# Designing a minibinder for nicotinamide-nucleotide amidase

The target was nicotinamide-nucleotide amidase, an enzyme involved in recycling NAD. The binding site centred on a β-strand with backbone available for pairing, flanked by loops and helices.

Target sequence: MPTKSVVKLSHYLRDHDLSIAFAESATTGRLIYEFTSVPDCGKTVRGSIVCYDPSVKESLLGVPKKVLEDCTPESAEVTRYLAESLKKLIPADIIVAVTGLASPGGSETPEKPVGTMFVEGFIHDEPFGRRMYFEGEPDDIIKQTIEQVAVLLLEKIA

Starting minibinder, 65 residues: SDKYYTFVIIFNAKKDEAYYALKKSDGTLVLKALVVKIEFDRETLEKLLEEIKKVAEENGLKFPS

In silico complex, binder last:
Amino acid sequence: MPTKSVVKLSHYLRDHDLSIAFAESATTGRLIYEFTSVPDCGKTVRGSIVCYDPSVKESLLGVPKKVLEDCTPESAEVTRYLAESLKKLIPADIIVAVTGLASPGGSETPEKPVGTMFVEGFIHDEPFGRRMYFEGEPDDIIKQTIEQVAVLLLEKIA
Amino acid sequence: SDKYYTFVIIFNAKKDEAYYALKKSDGTLVLKALVVKIEFDRETLEKLLEEIKKVAEENGLKFPS
Repeated sequence: MPTKSVVKLSHYLRDHDLSIAFAESATTGRLIYEFTSVPDCGKTVRGSIVCYDPSVKESLLGVPKKVLEDCTPESAEVTRYLAESLKKLIPADIIVAVTGLASPGGSETPEKPVGTMFVEGFIHDEPFGRRMYFEGEPDDIIKQTIEQVAVLLLEKIA
Repeated sequence: SDKYYTFVIIFNAKKDEAYYALKKSDGTLVLKALVVKIEFDRETLEKLLEEIKKVAEENGLKFPS
């Protein structure tokens, strides 16, 4: 079920003839699922590439191995590379990439705990990004991430 | 009527597989496919994107414009 902010954003995109595409890691395809679930707004969504495994980020989306090693797969730097690669592969007015730690077993540290999420993207070639933190079970973290991505975009384009 | 499509591709490196799903803009599922024994490289991604476009066109679907 799409959130209030996803619905509001989707209506804005539709009404302004704007398109959106996603590169997803921790959200596992749930971002595009939410946006495609909004009635009468499907034409705004261009697609999503879901690359959960770090090696896939390197081999498919061209994230340099050194960046993955130095910054970790869950980082603003890697997320920006994903957004840049997506922009070339699936052109859209709005490009959104997300990485993060919805559950244990990744690159978490005391300074980057489970619940840390990174959003990077482009609005008509203007870069944006935000580091976020959410509490809860993995599903709660992902749901909050999706809502806050929509909120962030609305703040920037409205 | 609404003839546009959207898609998702999910890469599973642990199984050397990719799933893709193709939907109409109203959310109706057109196709769901599993591609096995794939190489995870840019050329393979571009071929998958081309295949998705071709399947969409065979089903009378267009890119949004």

All structures here were computed, as was every gain, loss or tie in binding; nothing was measured.

In the starting model, the binder's first strand ran alongside the target's strand, with F7, I9 and F11 making backbone hydrogen bonds along the stretch from target S48 to V50. The binder's first helix and the loop before it covered a hydrophobic patch formed by target I49, V56, L60 and L89. Each candidate was made from the current lead, meaning the best design up to that point. Residues belong to the binder unless labelled as the target's.

## The paired strand and nearby loops

The F7Y change seemed to hurt predicted binding. F7 had rested against target G47 and I90 while its backbone paired with target S48, and the tyrosine version could not be placed reliably. Tyrosine adds only a hydroxyl, so a reasonable inference is that this spot lacked either the room or a hydrogen-bonding partner for it.

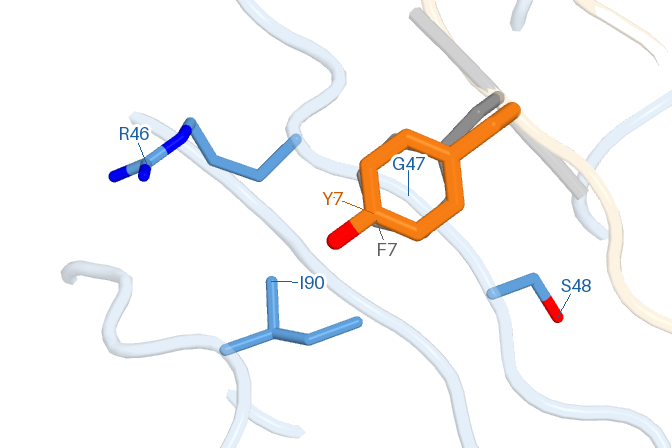
F7Y beside target R46, G47, S48 and I90, with the old side chain in gray, the new one in orange and target residues in blue. These views use one predicted model apiece and draw its polar contacts as dashes; the discussion ignores those that don't recur across predictions.

With I9Y/I10S/F11V/R42L, the binder was predicted to hold the target far less tightly, and no dependable complex emerged. I9 and F11 had supplied backbone pairing, I10 had covered target V50, the F11 ring had met target I49, V56 and L60, and R42 had touched target L89. Shrinking I10 and F11 probably removed useful hydrophobic surface, although the blame cannot be assigned to any one mutation.

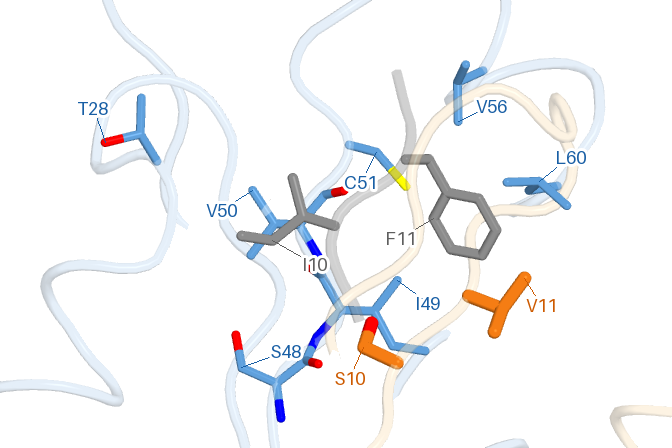
F11V and I10S laid onto the earlier design's pose, near target I49, V50, V56 and L60.

In our computational screen, A13V was predicted to weaken binding sharply. A13 sat in the loop just past the strand, against target D53. The variant had no trustworthy placement, but valine's branched side chain may have crowded that aspartate or restricted the loop's backbone.

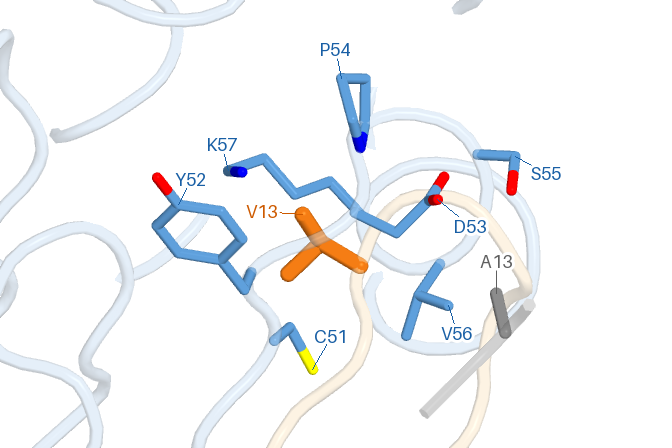
A13V laid onto the earlier design's pose, near target Y52, D53, P54 and V56.

The A13G/S25A/D41T/F63Q combination seemed to help greatly in the predictions, and it became the current lead. Where alanine had simply touched target D53, G13 made a backbone hydrogen bond to it. A25 kept serine's contact with target G42, T41 only grazed target S59 and L60 as aspartate had, and Q63 gave up phenylalanine's contact with target R46 in this model.

Glycine letting the backbone approach target D53 would fit the A13V result, but these mutations arrived together, so none can claim the gain alone.

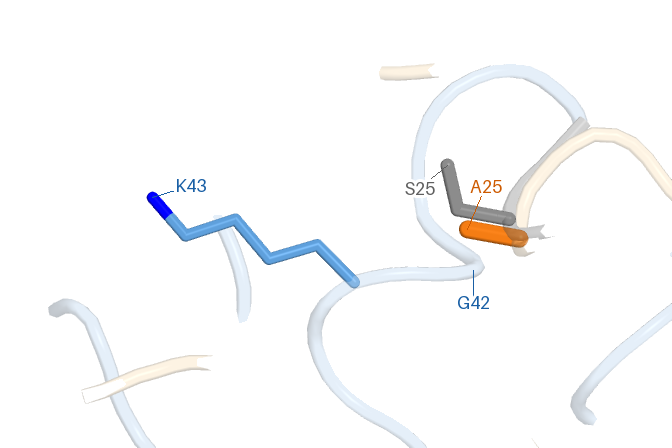
S25A beside target G42 and K43.

With I10H, the modelled binder appeared to bind much less tightly. Histidine still lay against target V50, but contacts shifted elsewhere. R42 gained hydrogen bonds to target S85 and the backbone of target L60, and L49 reached target I90. Meanwhile, F40 lost its contact with target V56 and its bond to target S59, and L45 left target I49. A polar imidazole may be a poor cover for valine, since burying it costs favorable interactions with water.

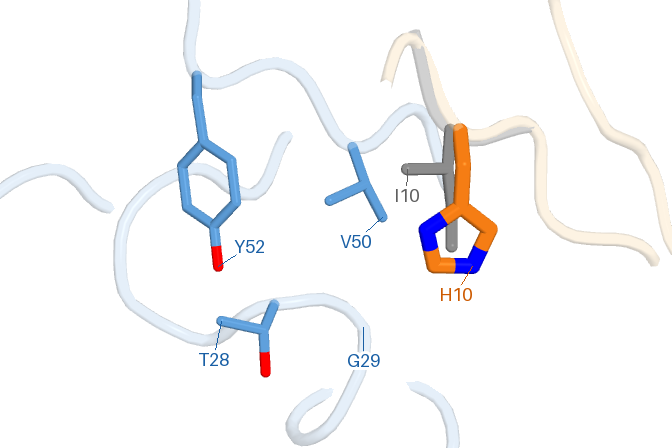
I10H among target T28, G29, V50 and Y52.

The screen predicted that I10W would leave binding about the same, so the current lead kept isoleucine. Tryptophan maintained the contact with target V50, and L49 picked up target I90. That such a large ring was tolerated suggests histidine's problem was polarity more than size.

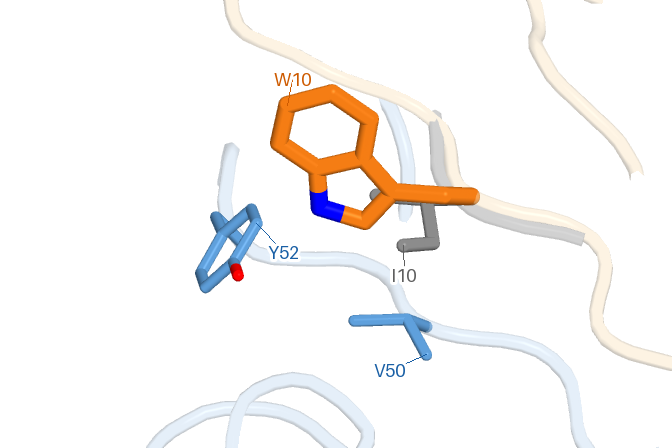
I10W beside target V50 and Y52.

## The hydrophobic patch beside the strand

The L45V change seemed to hurt computed binding badly. From the first helix, leucine had reached target I49, L60 and L89. Valine kept the latter two but lost target I49, and R42 came away from target L89. The shorter side chain probably could not span the distance to the target's strand.

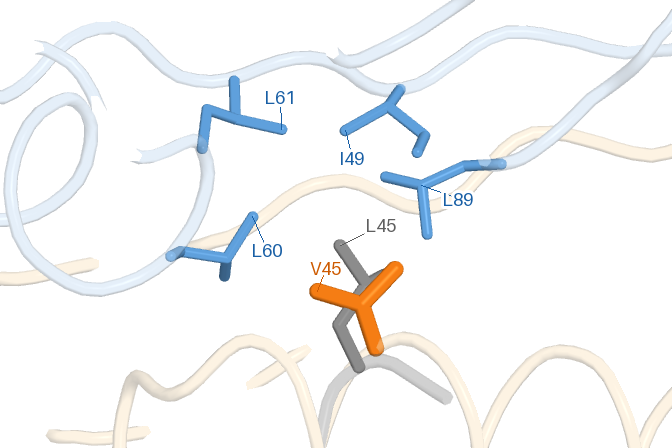
L45V among target I49, L60, L61 and L89.

With F11V/N12D/A33P/F40M, the binder was expected to bind far more weakly, and its position on the target became uncertain. F11 and F40 had both covered the patch around target L60, whereas N12 only brushed target D53 and A33 had no lasting contact. Losing the F11 ring, putting a negative charge near target D53, or disrupting the binder's third strand with proline could each have contributed. This candidate could not separate the effects.

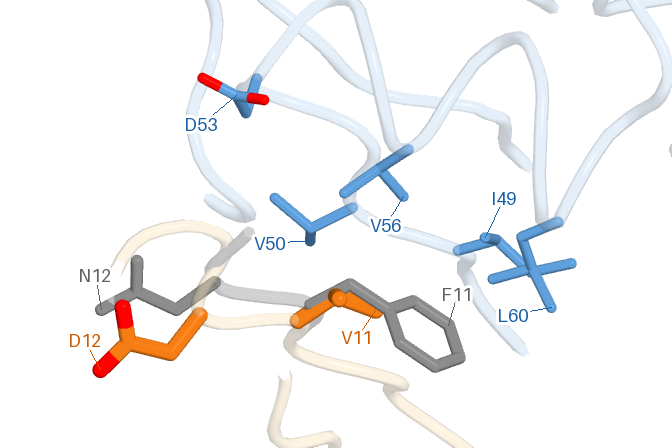
F11V and N12D near target I49, V50, D53, V56 and L60.

In our screen, F40M alone was predicted to strengthen binding, and it was carried into the current lead. Methionine preserved the contacts with target V56 and L60 and the backbone hydrogen bond to target S59. Elsewhere, K14 gained a backbone hydrogen bond to target D53, while F11 lost touch with target V56. A flexible hydrophobic chain may have settled onto this surface more easily than a rigid ring. The same mutation was in the previous candidate, which shows how a group can mask a useful member.

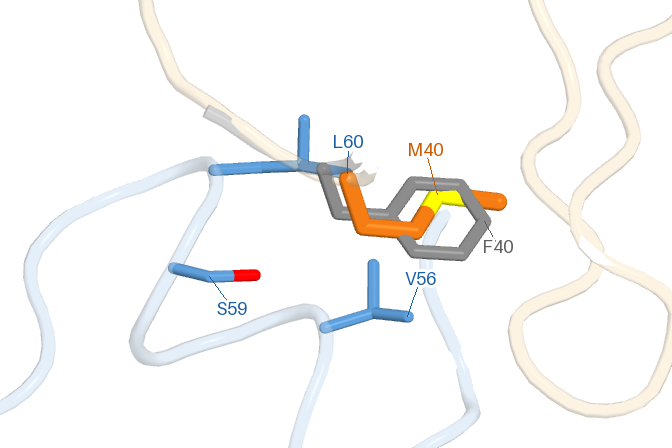
F40M beside target V56, S59 and L60.

The F11I change seemed to do serious harm to predicted binding. F11 had contacted target I49 and L60 while pairing with the backbone of target V50, and the variant found no convincing bound arrangement. Isoleucine is hydrophobic and well suited to strands, so the ring's reach and flat shape were probably what mattered. Both candidates containing F11V fit that reading.

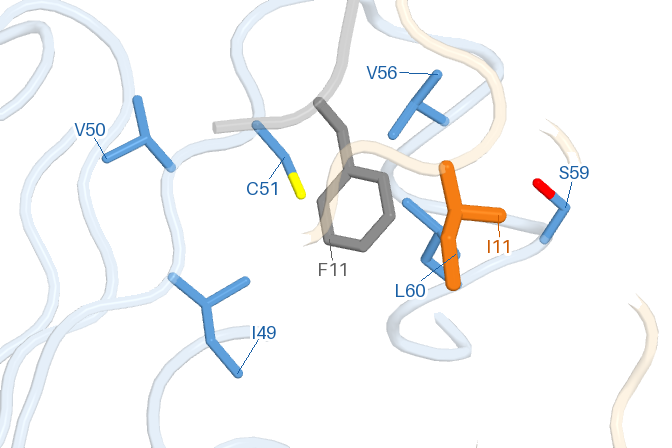
F11I laid onto the earlier design's pose, near target I49, V50, V56 and L60.

## Side chains on and around the strand

With I10H, now on the lead carrying M40, the binder again appeared much weaker in the predictions. Histidine stayed against target V50, as isoleucine had. However, V8 lost its contact with target S48, and backbone hydrogen bonds from K14 to target D53 and from R42 to target S59 disappeared. The losses differed from last time, but in both cases the local contact survived while other parts of the interface shifted.

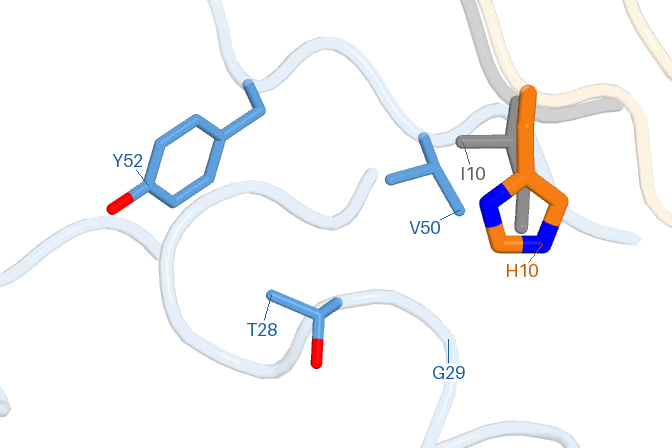
I10H with target T28, G29, V50 and Y52.

Our screen predicted a large loss of binding for L45F. Leucine had been nestled against target I49 and L89 in the current lead, and the phenylalanine variant could not be positioned with confidence. Together with L45V, this suggests a space of fairly fixed size, which valine underfilled and phenylalanine overfilled.

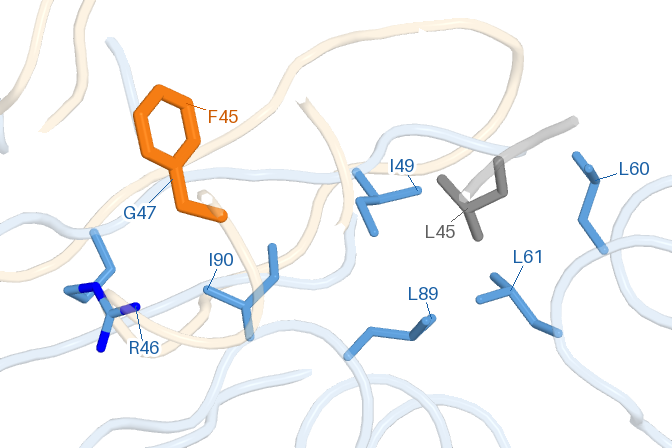
L45F laid onto the earlier design's pose, near target I49, L60, L89 and I90.

The A25E change seemed to hurt considerably in the calculations, leaving no reliable model of the complex. Alanine had sat directly against target G42. Glutamate might look like a partner for nearby target K43, but contact with a glycine means a close approach to the backbone, probably too close for a long, charged side chain.

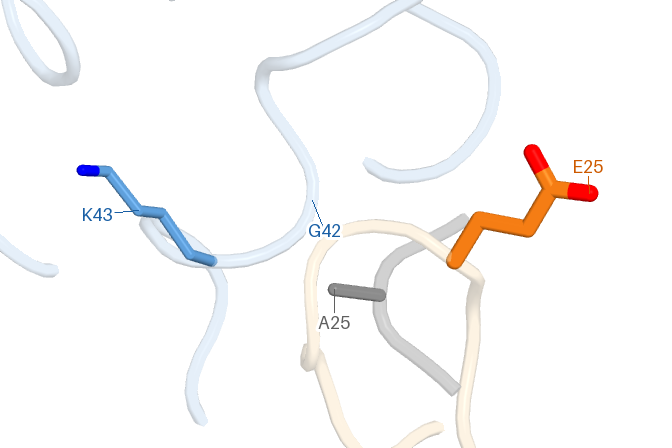
A25E laid onto the earlier design's pose, beside target G42 and K43.

With F7L, the binder was predicted to bind far less tightly. Leucine kept the backbone pairing with target S48 but lost the ring's contacts with target R46, G47 and I90. Although T6 gained a contact with target V45, V8 left target S48, L45 left target I49, and K14 lost its bond to target D53. Backbone pairing was apparently not enough here, and the flat ring may have helped seat the whole binder.

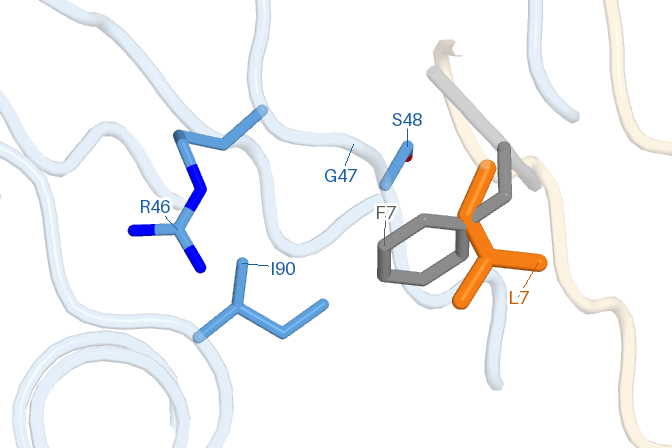
F7L beside target R46, G47, S48 and I90.

## The outer surface and the interface core

In the computational screen, K32E was predicted to strengthen binding, and this candidate became the current lead. Position 32 lay on the binder's third strand, where neither lysine nor glutamate made a persistent contact with the target. The contacts do not explain the gain, though reversing a charge could affect the binder's own fold or its longer-range electrostatics.

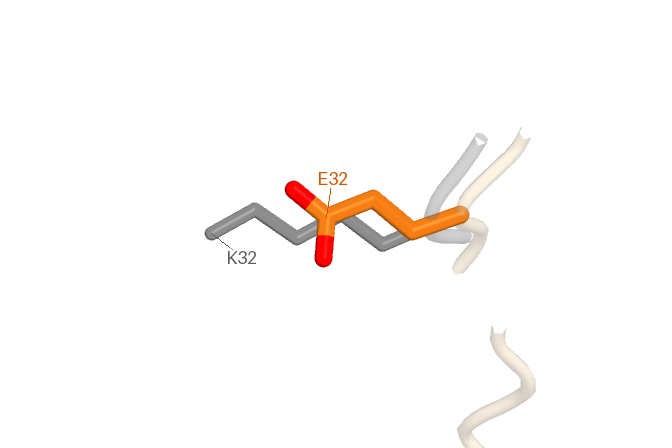
K32E, with no target residue close enough to be drawn.

The F7E/G13N/M40F/L45I combination seemed very damaging to predicted binding, and no credible complex was obtained. It put a charge where F7 had met target R46, G47 and I90, and added a side chain where G13 bonded to target D53. It also undid F40M and changed the branching of the residue facing target I49, L60 and L89. Earlier candidates make each mutation suspect, but their shares are unknown.

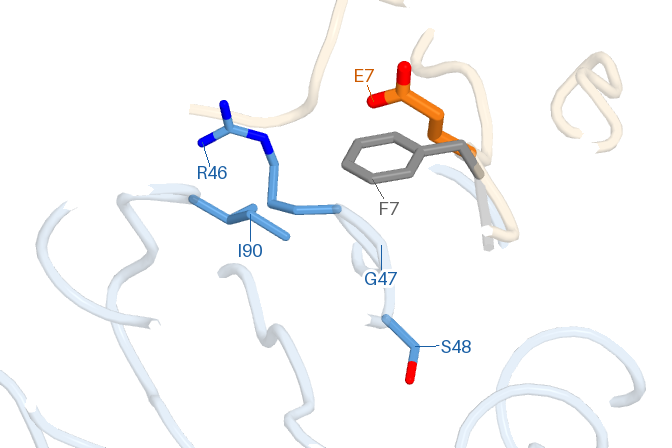
F7E laid onto the earlier design's pose, beside target R46, G47, S48 and I90.

With D2N, the modelled binder appeared to bind about as tightly as before, and the mutation was not kept. Neither residue at this N-terminal loop position engaged the target consistently, so removing the charge presumably had little to disturb.

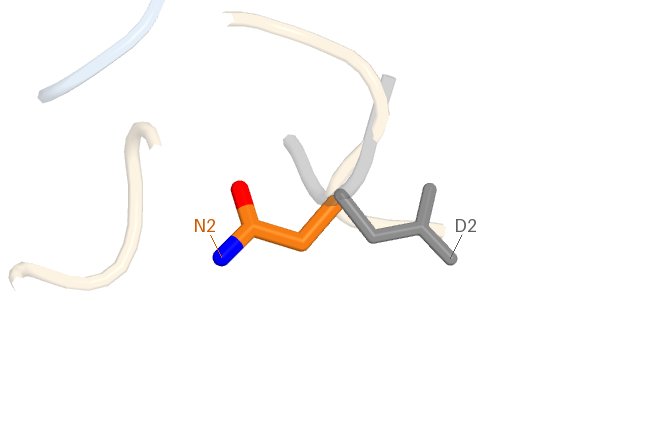
D2N, with no target residue near enough to be shown.

Screened on the lead carrying E32, I10H was once more predicted to weaken binding severely. Isoleucine had covered target V50, and this time the histidine variant had no well-defined placement. The same outcome in three backgrounds makes a mismatch at this position more likely than a quirk of one design.

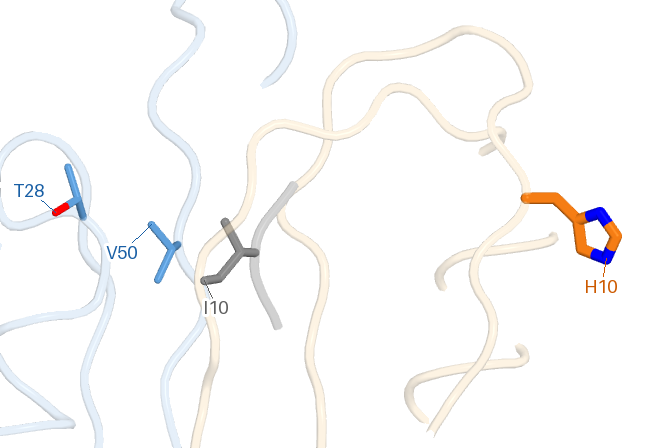
I10H laid onto the earlier design's pose, near target T28 and V50.

The F7Y/F11N/A25P/R42Q combination seemed to hurt computed binding heavily, and its bound geometry was unresolved. It altered both phenylalanines of the paired strand, F7 by target I90 and F11 by target I49 and L60, and put proline in the loop touching target G42 and K43. It also replaced R42, which had bonded to target S59 and S85 and leaned on target L89. Only F7Y had been tried alone, so the other contributions remain uncertain.

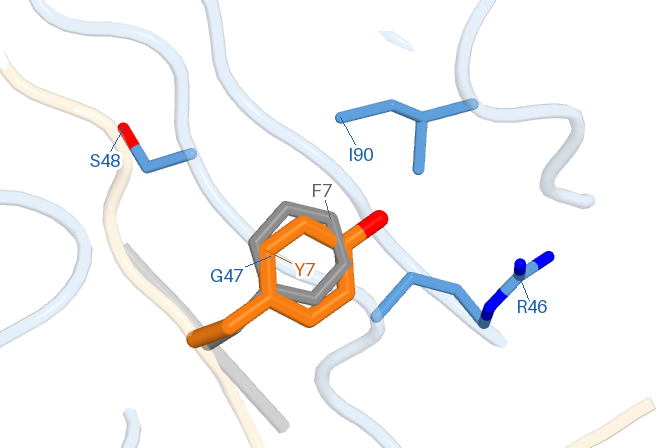
F7Y near target R46, G47, S48 and I90.

## The interface as a whole

The best design was the K32E candidate, carrying A13G/S25A/K32E/F40M/D41T/F63Q relative to the start. It was predicted to bind far better than the starting design, with a confidently modelled interface. In this model Q63 touched and hydrogen-bonded to target R46, an interaction absent when it was first introduced.

Final sequence: SDKYYTFVIIFNGKKDEAYYALKKADGTLVLEALVVKIEMTRETLEKLLEEIKKVAEENGLKQPS

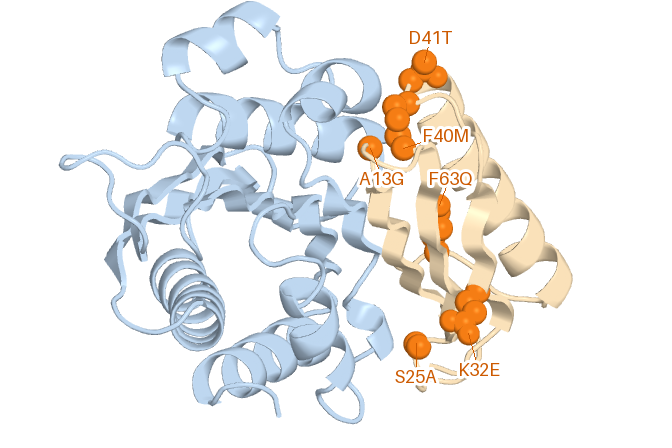
The whole final complex, with the target in pale blue, the binder in pale orange and side chains that differ from the start as orange spheres.

The predictions favor a binder that pairs its backbone with target S48 and V50 through positions 7, 9 and 11, and supports that pairing with well-fitted hydrophobic side chains. They prefer phenylalanine at 7, against target R46, G47 and I90, and at 11, against target I49 and L60. Position 10 needs a largely nonpolar cover for target V50, with isoleucine and tryptophan about equal.

Over the neighboring patch, they favor leucine at 45 and methionine over phenylalanine at 40. Small residues appear to suit the close approaches, with glycine at 13 by target D53 and alanine at 25 by target G42, though neither was introduced alone. Away from the interface, glutamate is preferred to lysine at 32 for reasons that remain unclear.

The predictions argue against tyrosine or leucine at 7, histidine at 10, isoleucine at 11, valine or phenylalanine at 45, and bulkier residues such as valine at 13 or glutamate at 25. On this surface, even swapping one hydrophobic residue for another was often predicted to be costly, so shape deserves as much attention as polarity.